Editing a nanobody against a DUF1653 protein

The starting design is a 116-residue nanobody, modelled with all three CDR loops and part of its framework against the target, a DUF1653 domain-containing protein from Parabacteroides goldsteinii. All structures and outcomes here come from computation, not from experiment.

Target sequence: MKHTKEQIEEIRNLLLERELADRVLSSTKTKGKYYLVLNVARDTLNPKGERSIIYIALFGNYDIWVMPEDVFYGSRKVDGINYPMFDYAIEDDEAMDAILSWYDYNKERNNLGDNDDNLKQSW

Starting design: EVQLVESGGGLVQAGGSLRLFCAASGFTVSDYSIAWLRQAPGKRREWVALITSSGNTFYADSVKDRFTISRDNAKNTVSLQMNSLKPEDTAIYFCARDPPVPGALWGQGTQVTVSS

Structure prediction before any mutation:
């Protein structure tokens, strides 16, 4: 992990206080892969149809992805056992570290100083 | 004005049933995901059940087969039927519009107490 225990607890507590905990996800398919829900979107060609969840990978190039809402909340079957597509990861220190790394990446790219107010504003 | 109002909470004996209602105003419930969440004293708020805009339903493992979420588009309400209630189900129950998404709308909550 790249961040201190104190930084990890600070961001976790901030997310909990802002009621953002449910946005932090881990993949049930790929160990150590974390994601953050950004928003939900409608399709202009089917505005009353199924919506899509917009989320960001907290690793690699920080790609933004879309997934149909029913797939996002649904399950997959492996060897007769149902698994959710994602687990909630607010209690996972590696997920918190990944969020902080994403903040650091944006700070370096945008030439922003290290500031507690900037971190809080990101959420 | 856009709001959600919960009702139907109360005191019930273990093994009993209760039906919660979530009334929406200022928007159409079938255009969004509507969820029920609950918060027990000293615990983090946890999701319970969700109905998507498509009408598909999803449940937490702890309530699966005991709770049923449904939507009444004519009344613009979402309800949660809770059967086989346990003391562990004691909590404040909230309905929410799109809870994992920025700008989620929350009701004020309704207390459910299950006596042993």
């Amino acid at each position: 992990m790249k961040h201190t225990k104190e930084q990890i607890e600070e961001i976790r507590n901030l997310l909990l206080e802002r009621e953002l905990a449910d946005r932090v996800l881990s993949s049930t398919k790929t160990k150590g892969k974390y994601y953050l829900v950004l928003n939900v979107a409608r399709d202009t060609l089917n505005p009353k149809g199924e919506r899509s969840i917009i989320y960001i990978a907290l690793f690699g190039n920080y790609d933004i992805w879309v997934m149909p809402e029913d797939v996002f909340y649904g399950s997959r079957k492996v060897d007769g056992i149902n698994y959710p597509m994602f687990d909630y990861a607010i209690e996972d220190d590696e997920a918190m570290d990944a969020i902080l790394s994403w903040y650091d990446y944006n700070k370096e790219r945008n030439n922003l100083g290290d500031n507690d107010d900037n971190l809080k504003q990101s959420w | 004005e856009v709001q959600l109002v919960e009702s139907g909470g109360g005191l019930v004996q273990a093994g009993g049933s209760l039906r919660l209602f979530c009334a929406a105003s200022g928007f159409t419930v079938s255009d969004y995901s509507i969820a029920w969440l609950r918060q027990a004293p000293g615990k983090r708020r946890e999701w319970v059940a969700l109905i998507t805009s498509s009408g598909n339903t999803f449940y937490a493992d702890s309530v699966k087969d005991r709770f049923t979420i449904s939507r009444d588009n004519a009344k613009n309400t979402v309800s949660l039927q809770m059967n086989s209630l346990k003391p562990e189900d004691t909590a404040i129950y909230f309905c929410a519009r799109d809870p994992p998404v920025p700008g989620a709308l929350w009701g004020q909550g309704t207390q459910v107490t299950v006596s042993s």

Numbering is sequential along each chain, not by an antibody scheme. In CDR1, D31 meets target R42 and K48, and S33 hydrogen bonds to target R51 and E69. CDR2 lies over target E69, D70, Y73 and G74. In CDR3, D98 forms a salt bridge with target R51, while V101 and P102 cover target R23 and L38 to V40. The framework reaches target L16, E19, Y88 and I90. Every edit is in the binder, and each mutant is compared with its parent, the best design so far.

Do S to M at position 33 and N to F at position 56 make the binder less effective? Yes, it is predicted to bind less well. The edits remove the groups that hydrogen bond to target R51 and E69 (from S33) and D70 (from N56). The mutant has no reliable pose, and neither edit can be blamed alone.

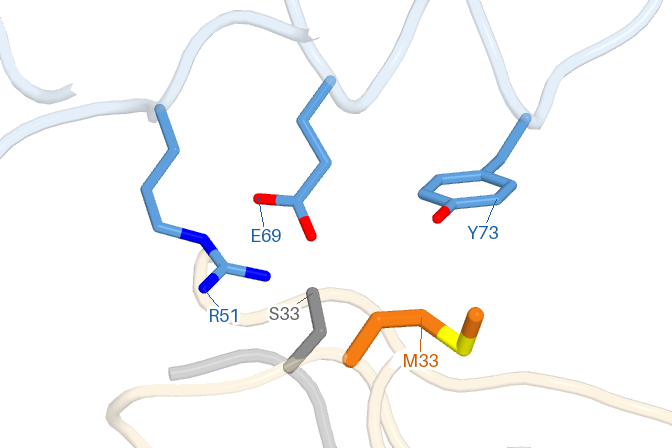
S to M at position 33 near target R51, E69 and Y73, with the old side chain gray, the new one orange and target residues blue. Only one of the repeated predictions is pictured each time, with dashes for its possible hydrogen bonds; only those that persist from model to model count as bonds in the text.

Is binding lost with S to N at position 54 and F to L at position 58? Yes, predicted binding declines sharply. In the parent, S54 hydrogen bonds to target D70, and F58 rests on target D70, Y73 and G74. Where the replacements sit is uncertain, so the cause stays open.

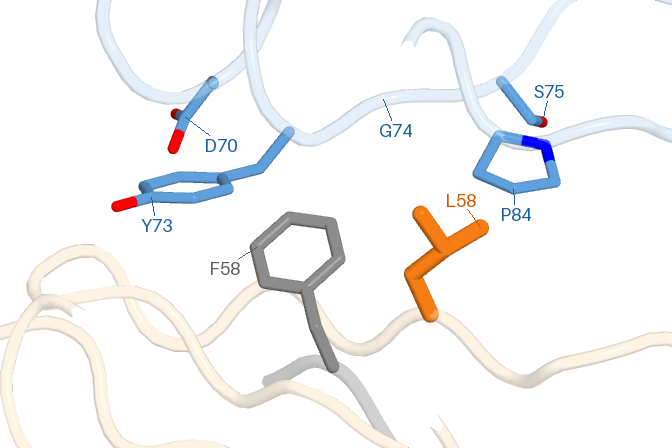
F to L at position 58, with target D70, Y73 and G74.

Do N to F at position 56 and V to A at position 101 leave binding intact? No, they are predicted to impair it severely. No dependable pose emerges, but phenylalanine cannot keep the side-chain hydrogen bond to target D70, and alanine probably covers less of target N39 and V40 than valine does.

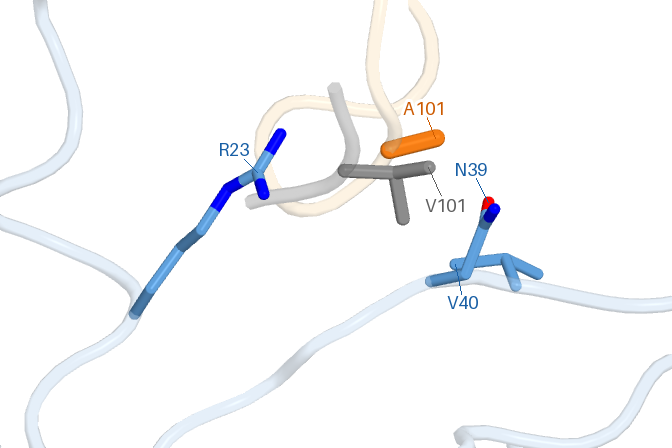
V to A at position 101, with target R23, N39 and V40.

Should I prioritize T to F at position 52 with P to V at position 100? No, deprioritize it; computed binding falls steeply. T52 fits against target E69 and hydrogen bonds to D70, while P100 only grazes the target. A bulky ring may not suit the threonine's acidic surroundings, though the mutant cannot be placed with confidence.

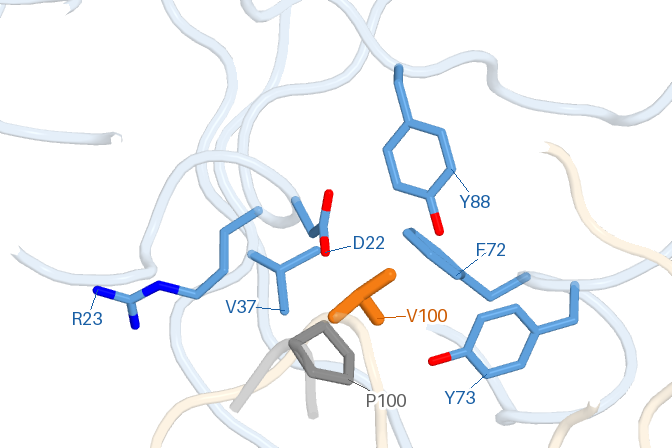
P to V at position 100, with target D22, R23, V37, F72, Y73 and Y88.

Do D to Y at position 31 and P to W at position 100 favour or disfavour binding? They are predicted to do neither, so the parent stays. Y31 keeps the backbone hydrogen bond to target R42 and replaces the salt bridge to K48 with a hydrogen bond and packing. W100 leans on target Y73 and makes a backbone hydrogen bond to R23, and binder P102 gains contact with target N39. These gains may simply offset the lost charge pair.

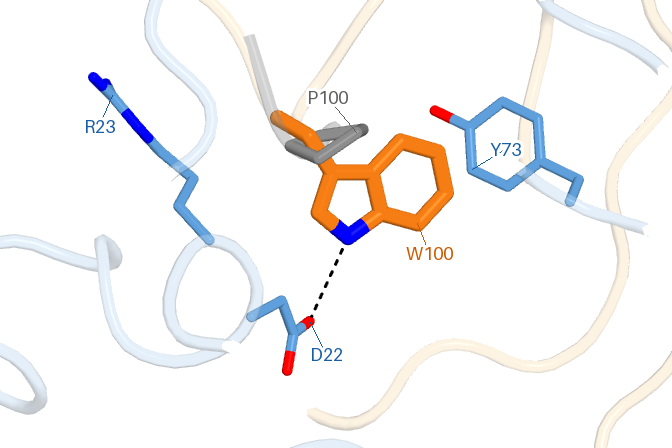
P to W at position 100, with target D22, R23 and Y73.

Do S to L at position 33 and L to Y at position 50 render the binder less effective? Yes, weaker binding is expected. Leucine cannot make serine's hydrogen bonds to target R51 and E69, and tyrosine adds bulk where L50 already touches target Y73. Crowding is possible, but there is no trustworthy pose to confirm it.

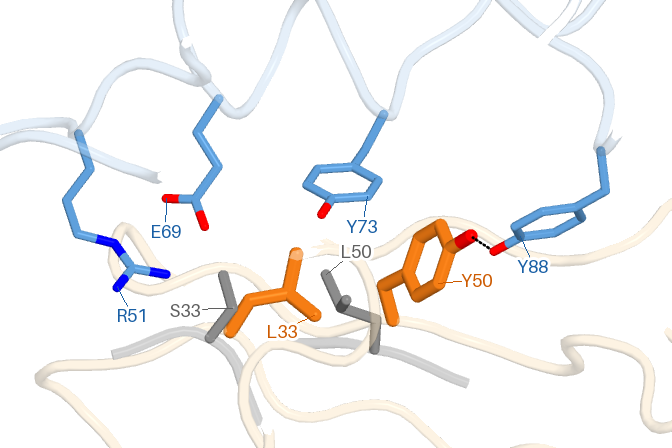
S to L at position 33 and L to Y at position 50, with target R51, E69, Y73 and Y88.

Is binding lost with S to T at position 33 and S to Y at position 54? No, predicted binding is preserved, though without a gain the edits are not kept. T33 retains a hydroxyl and the hydrogen bonds to target R51 and E69, and adds packing on Y73. Y54 gives up the bond to target D70 to lie against G49 and E50, while binder D31 loses its salt bridge with target K48. The exchanges appear to balance.

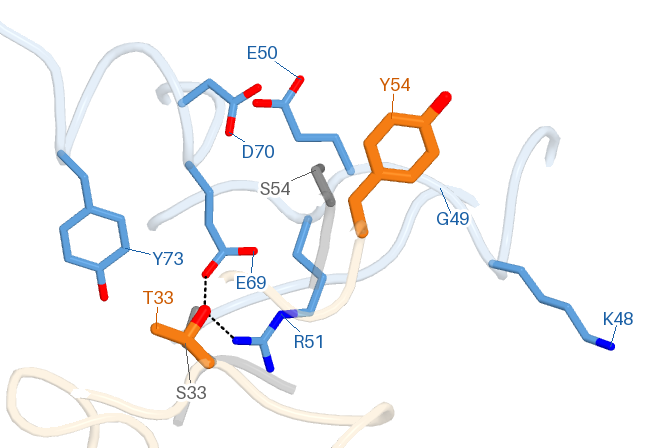
S to T at position 33 and S to Y at position 54, with target K48 to R51, E69, D70 and Y73.

Do S to G at position 53 and S to D at position 54 leave binding intact? No, modelled binding is badly impaired, and the pose is unresolved. S53 only brushes the target, but S54 hydrogen bonds to target D70. An aspartate there could repel that acid, and glycine may loosen the loop.

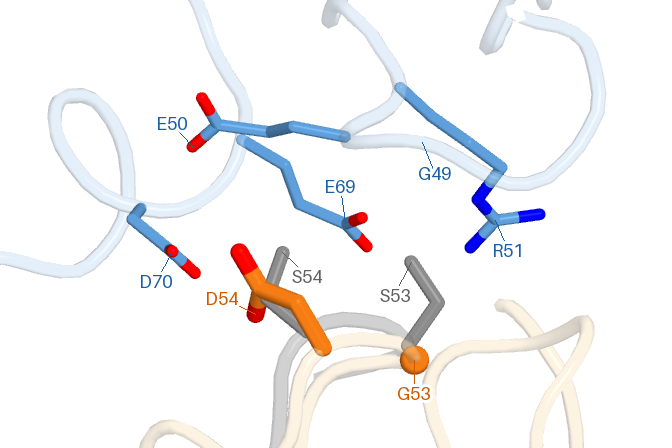
S to G at position 53 and S to D at position 54, laid onto the parent's pose, with target G49, E50, R51, E69 and D70.

Should I prioritize S to G at both positions 33 and 54? No, expected binding falls a long way. Both hydroxyls disappear, and glycine has no side chain to offer in place of their bonds to target R51, E69 and D70. That is a plausible cause, although the mutant's placement is uncertain.

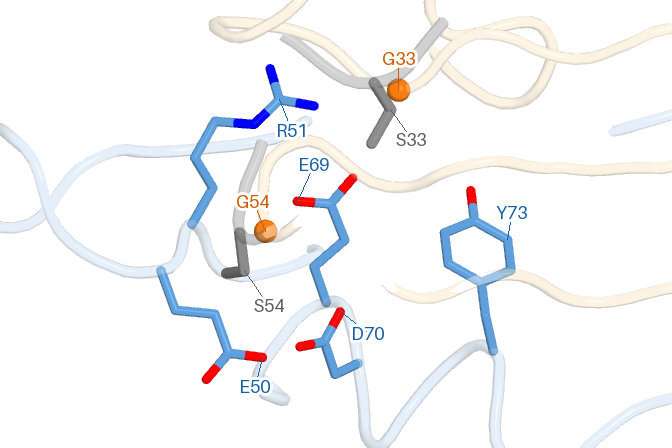
S to G at positions 33 and 54, with target E50, R51, E69, D70 and Y73.

Do S to G at position 33 and P to A at position 102 favour or disfavour binding? They strongly disfavour it in the prediction, which yields no reliable pose. The serine that bonds to target R51 and E69 goes, as does the proline ring against target R23 and L38. Smaller side chains and more flexible loops may both contribute.

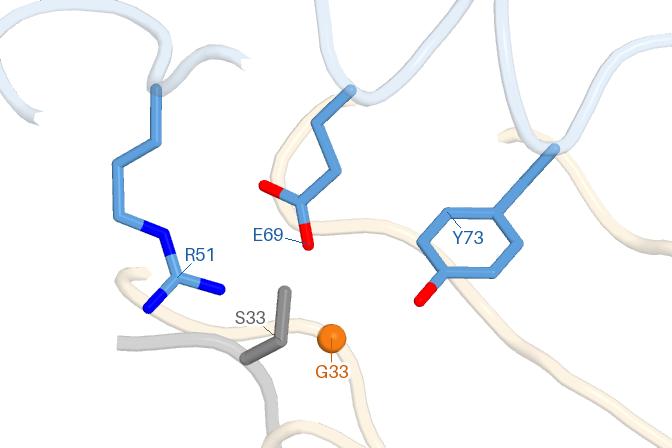
S to G at position 33, with target R51, E69 and Y73.

Do Y to R at position 32 and F to Y at position 58 make the binder less effective? Yes, it is predicted to be far less effective. Y32 skims target R42 and R51, so an arginine there might be repelled. The other edit adds a hydroxyl to the ring lying on target D70, Y73 and G74. With no settled pose, the effect of each is unclear.

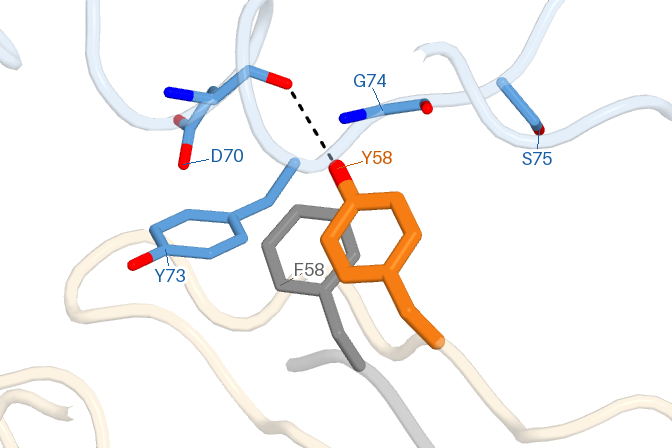
F to Y at position 58, with target D70, Y73, G74 and S75.

Is binding lost with L to F at position 50 and F to S at position 58? Yes, computed binding declines. F50 still meets target Y73, while S58 hydrogen bonds to that residue's backbone and keeps only the packing on target G74. The binder shifts, gaining contacts with target D22, Y73 and Y88 but losing CDR1's bonds to target R42, K48 and R51. Those losses may outweigh the gains.

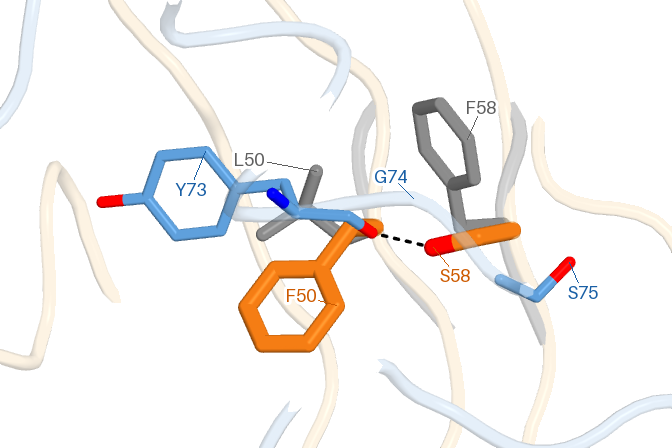
L to F at position 50 and F to S at position 58, with the parent laid onto the new pose beside target Y73, G74 and S75.

Do Y to F at position 32 and P to I at position 100 leave binding intact? Yes, and they are predicted to improve it greatly, so this mutant becomes the parent. F32 stays at the fringe of target R42 and R51, like the tyrosine. Where proline hardly reached the target, I100 packs against its D22, V37, F72 and Y73, and binder P102 gains contact with target N39. Filling this largely hydrophobic patch is a likely explanation, though the edits are not tested separately.

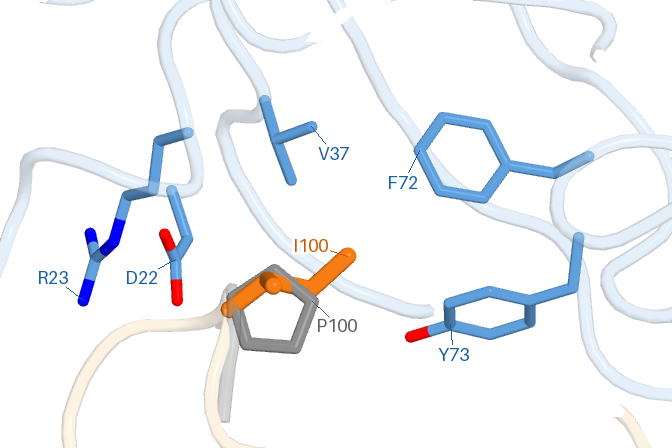
P to I at position 100, with target D22, R23, V37, F72 and Y73.

Should I prioritize D to Q at position 31 with T to K at position 52? No, predicted binding drops sharply, leaving no credible pose. Glutamine lacks the charge for the salt bridge with target K48. Lysine might seem to suit target E69 and D70, but it may be too long for the space where threonine contacts them.

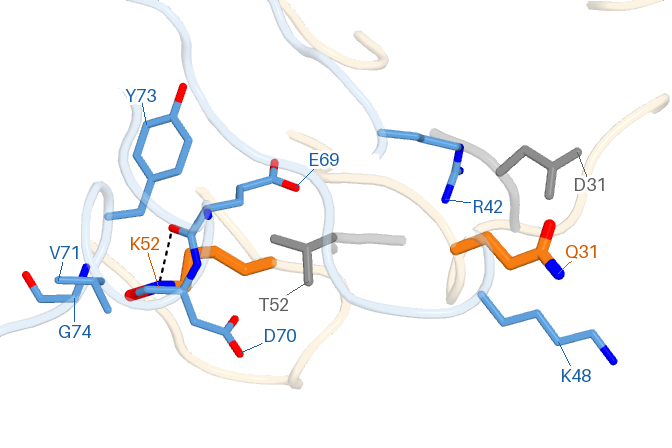
D to Q at position 31 and T to K at position 52, with target R42, K48, E69 and D70.

Do D to F at position 31 and P to I at position 102 favour or disfavour binding? They are predicted to disfavour it. F31 keeps the backbone bond to target R42 but merely rests against K48, and I102 holds on to target R23 while losing N39. Either the missing salt bridge or the reduced packing could be responsible.

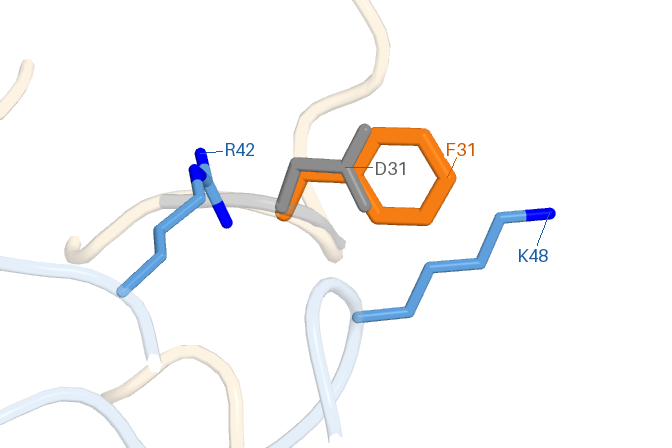
D to F at position 31, with target R42 and K48.

Do F to N at position 58 and I to T at position 100 render the binder less effective? Yes, modelled binding is much weaker. N58 trades the ring's packing for a hydrogen bond to the backbone of target Y73. T100 hydrogen bonds to target Y73 and touches Y88, but gives up isoleucine's packing on target D22, V37, F72 and Y73. A smaller, polar residue probably suits that patch poorly, and new contacts from binder T52, S53 and V101 do not compensate.

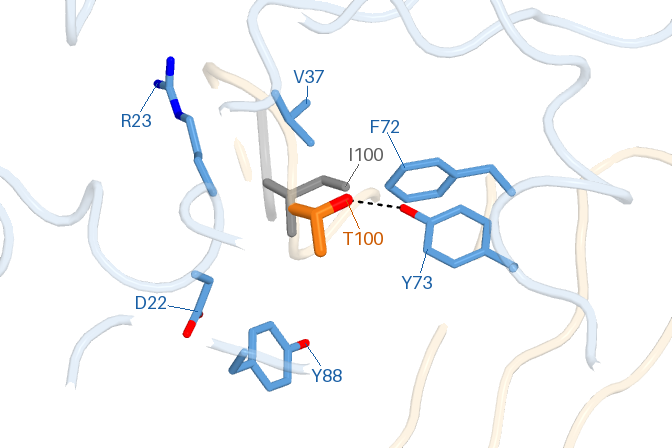
I to T at position 100, with target D22, R23, V37, F72, Y73 and Y88.

Is binding lost with S to M at position 33 and F to T at position 58? No, predicted binding rises, and both edits are kept. M33 exchanges hydrogen bonds to target R51 and E69 for packing on Y73, while T58 exchanges the ring's packing for a hydrogen bond to the backbone of target Y73. Binder S53 now bonds to target E69, and binder R44 moves its salt bridge from target E91 to D22. The same methionine fared worse alongside N to F at position 56, which suggests that the accompanying edit matters.

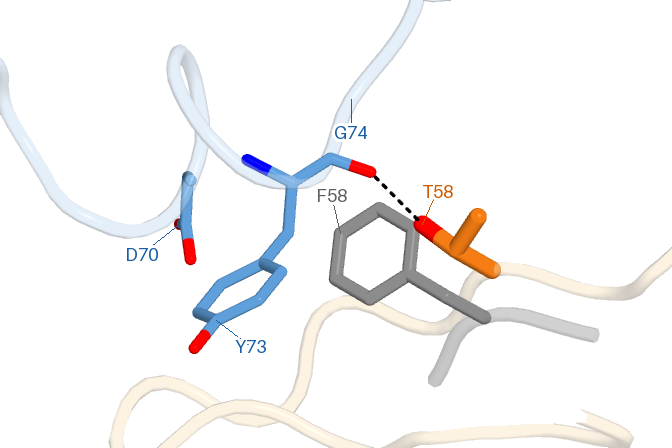
F to T at position 58, with target D70, Y73 and G74.

This mutant is the best design overall, carrying Y to F at position 32, S to M at position 33, F to T at position 58 and P to I at position 100. It is predicted to bind far better than the start, with moderate confidence in the modelled interface.

Final design: EVQLVESGGGLVQAGGSLRLFCAASGFTVSDFMIAWLRQAPGKRREWVALITSSGNTTYADSVKDRFTISRDNAKNTVSLQMNSLKPEDTAIYFCARDPIVPGALWGQGTQVTVSS

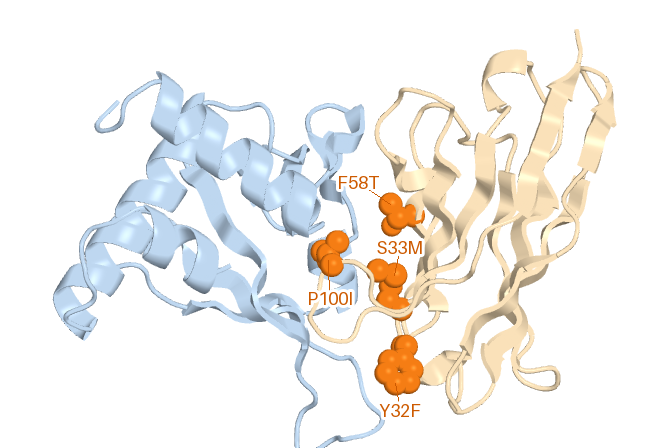
The final complex, with the target pale blue, the binder pale orange and side chains that differ from the start as orange spheres.

The predictions favour a binder that fills the patch at target D22, V37, F72 and Y73 with a hydrophobic side chain at position 100, with isoleucine the best supported. They also favour surrounding target Y73, with methionine at 33 and leucine at 50 against it and threonine at 58 bonding to its backbone. That bond alone is no guarantee, since serine and asparagine make it in poorer mutants. Facing target E69 and D70, the best design keeps small polar residues at 52, 53, 54 and 56. It also keeps D31 and D98 opposite target K48 and R51, R44 and R45 opposite target D22 and E19, W47 on target Y88, and V101 and P102 on target N39.

The predictions argue against bulky residues at 52 or 56, glycine at 33, like charges facing the target at 32 or 54, and a small polar residue at 100. Because every mutant carries two edits, each of these preferences remains an inference.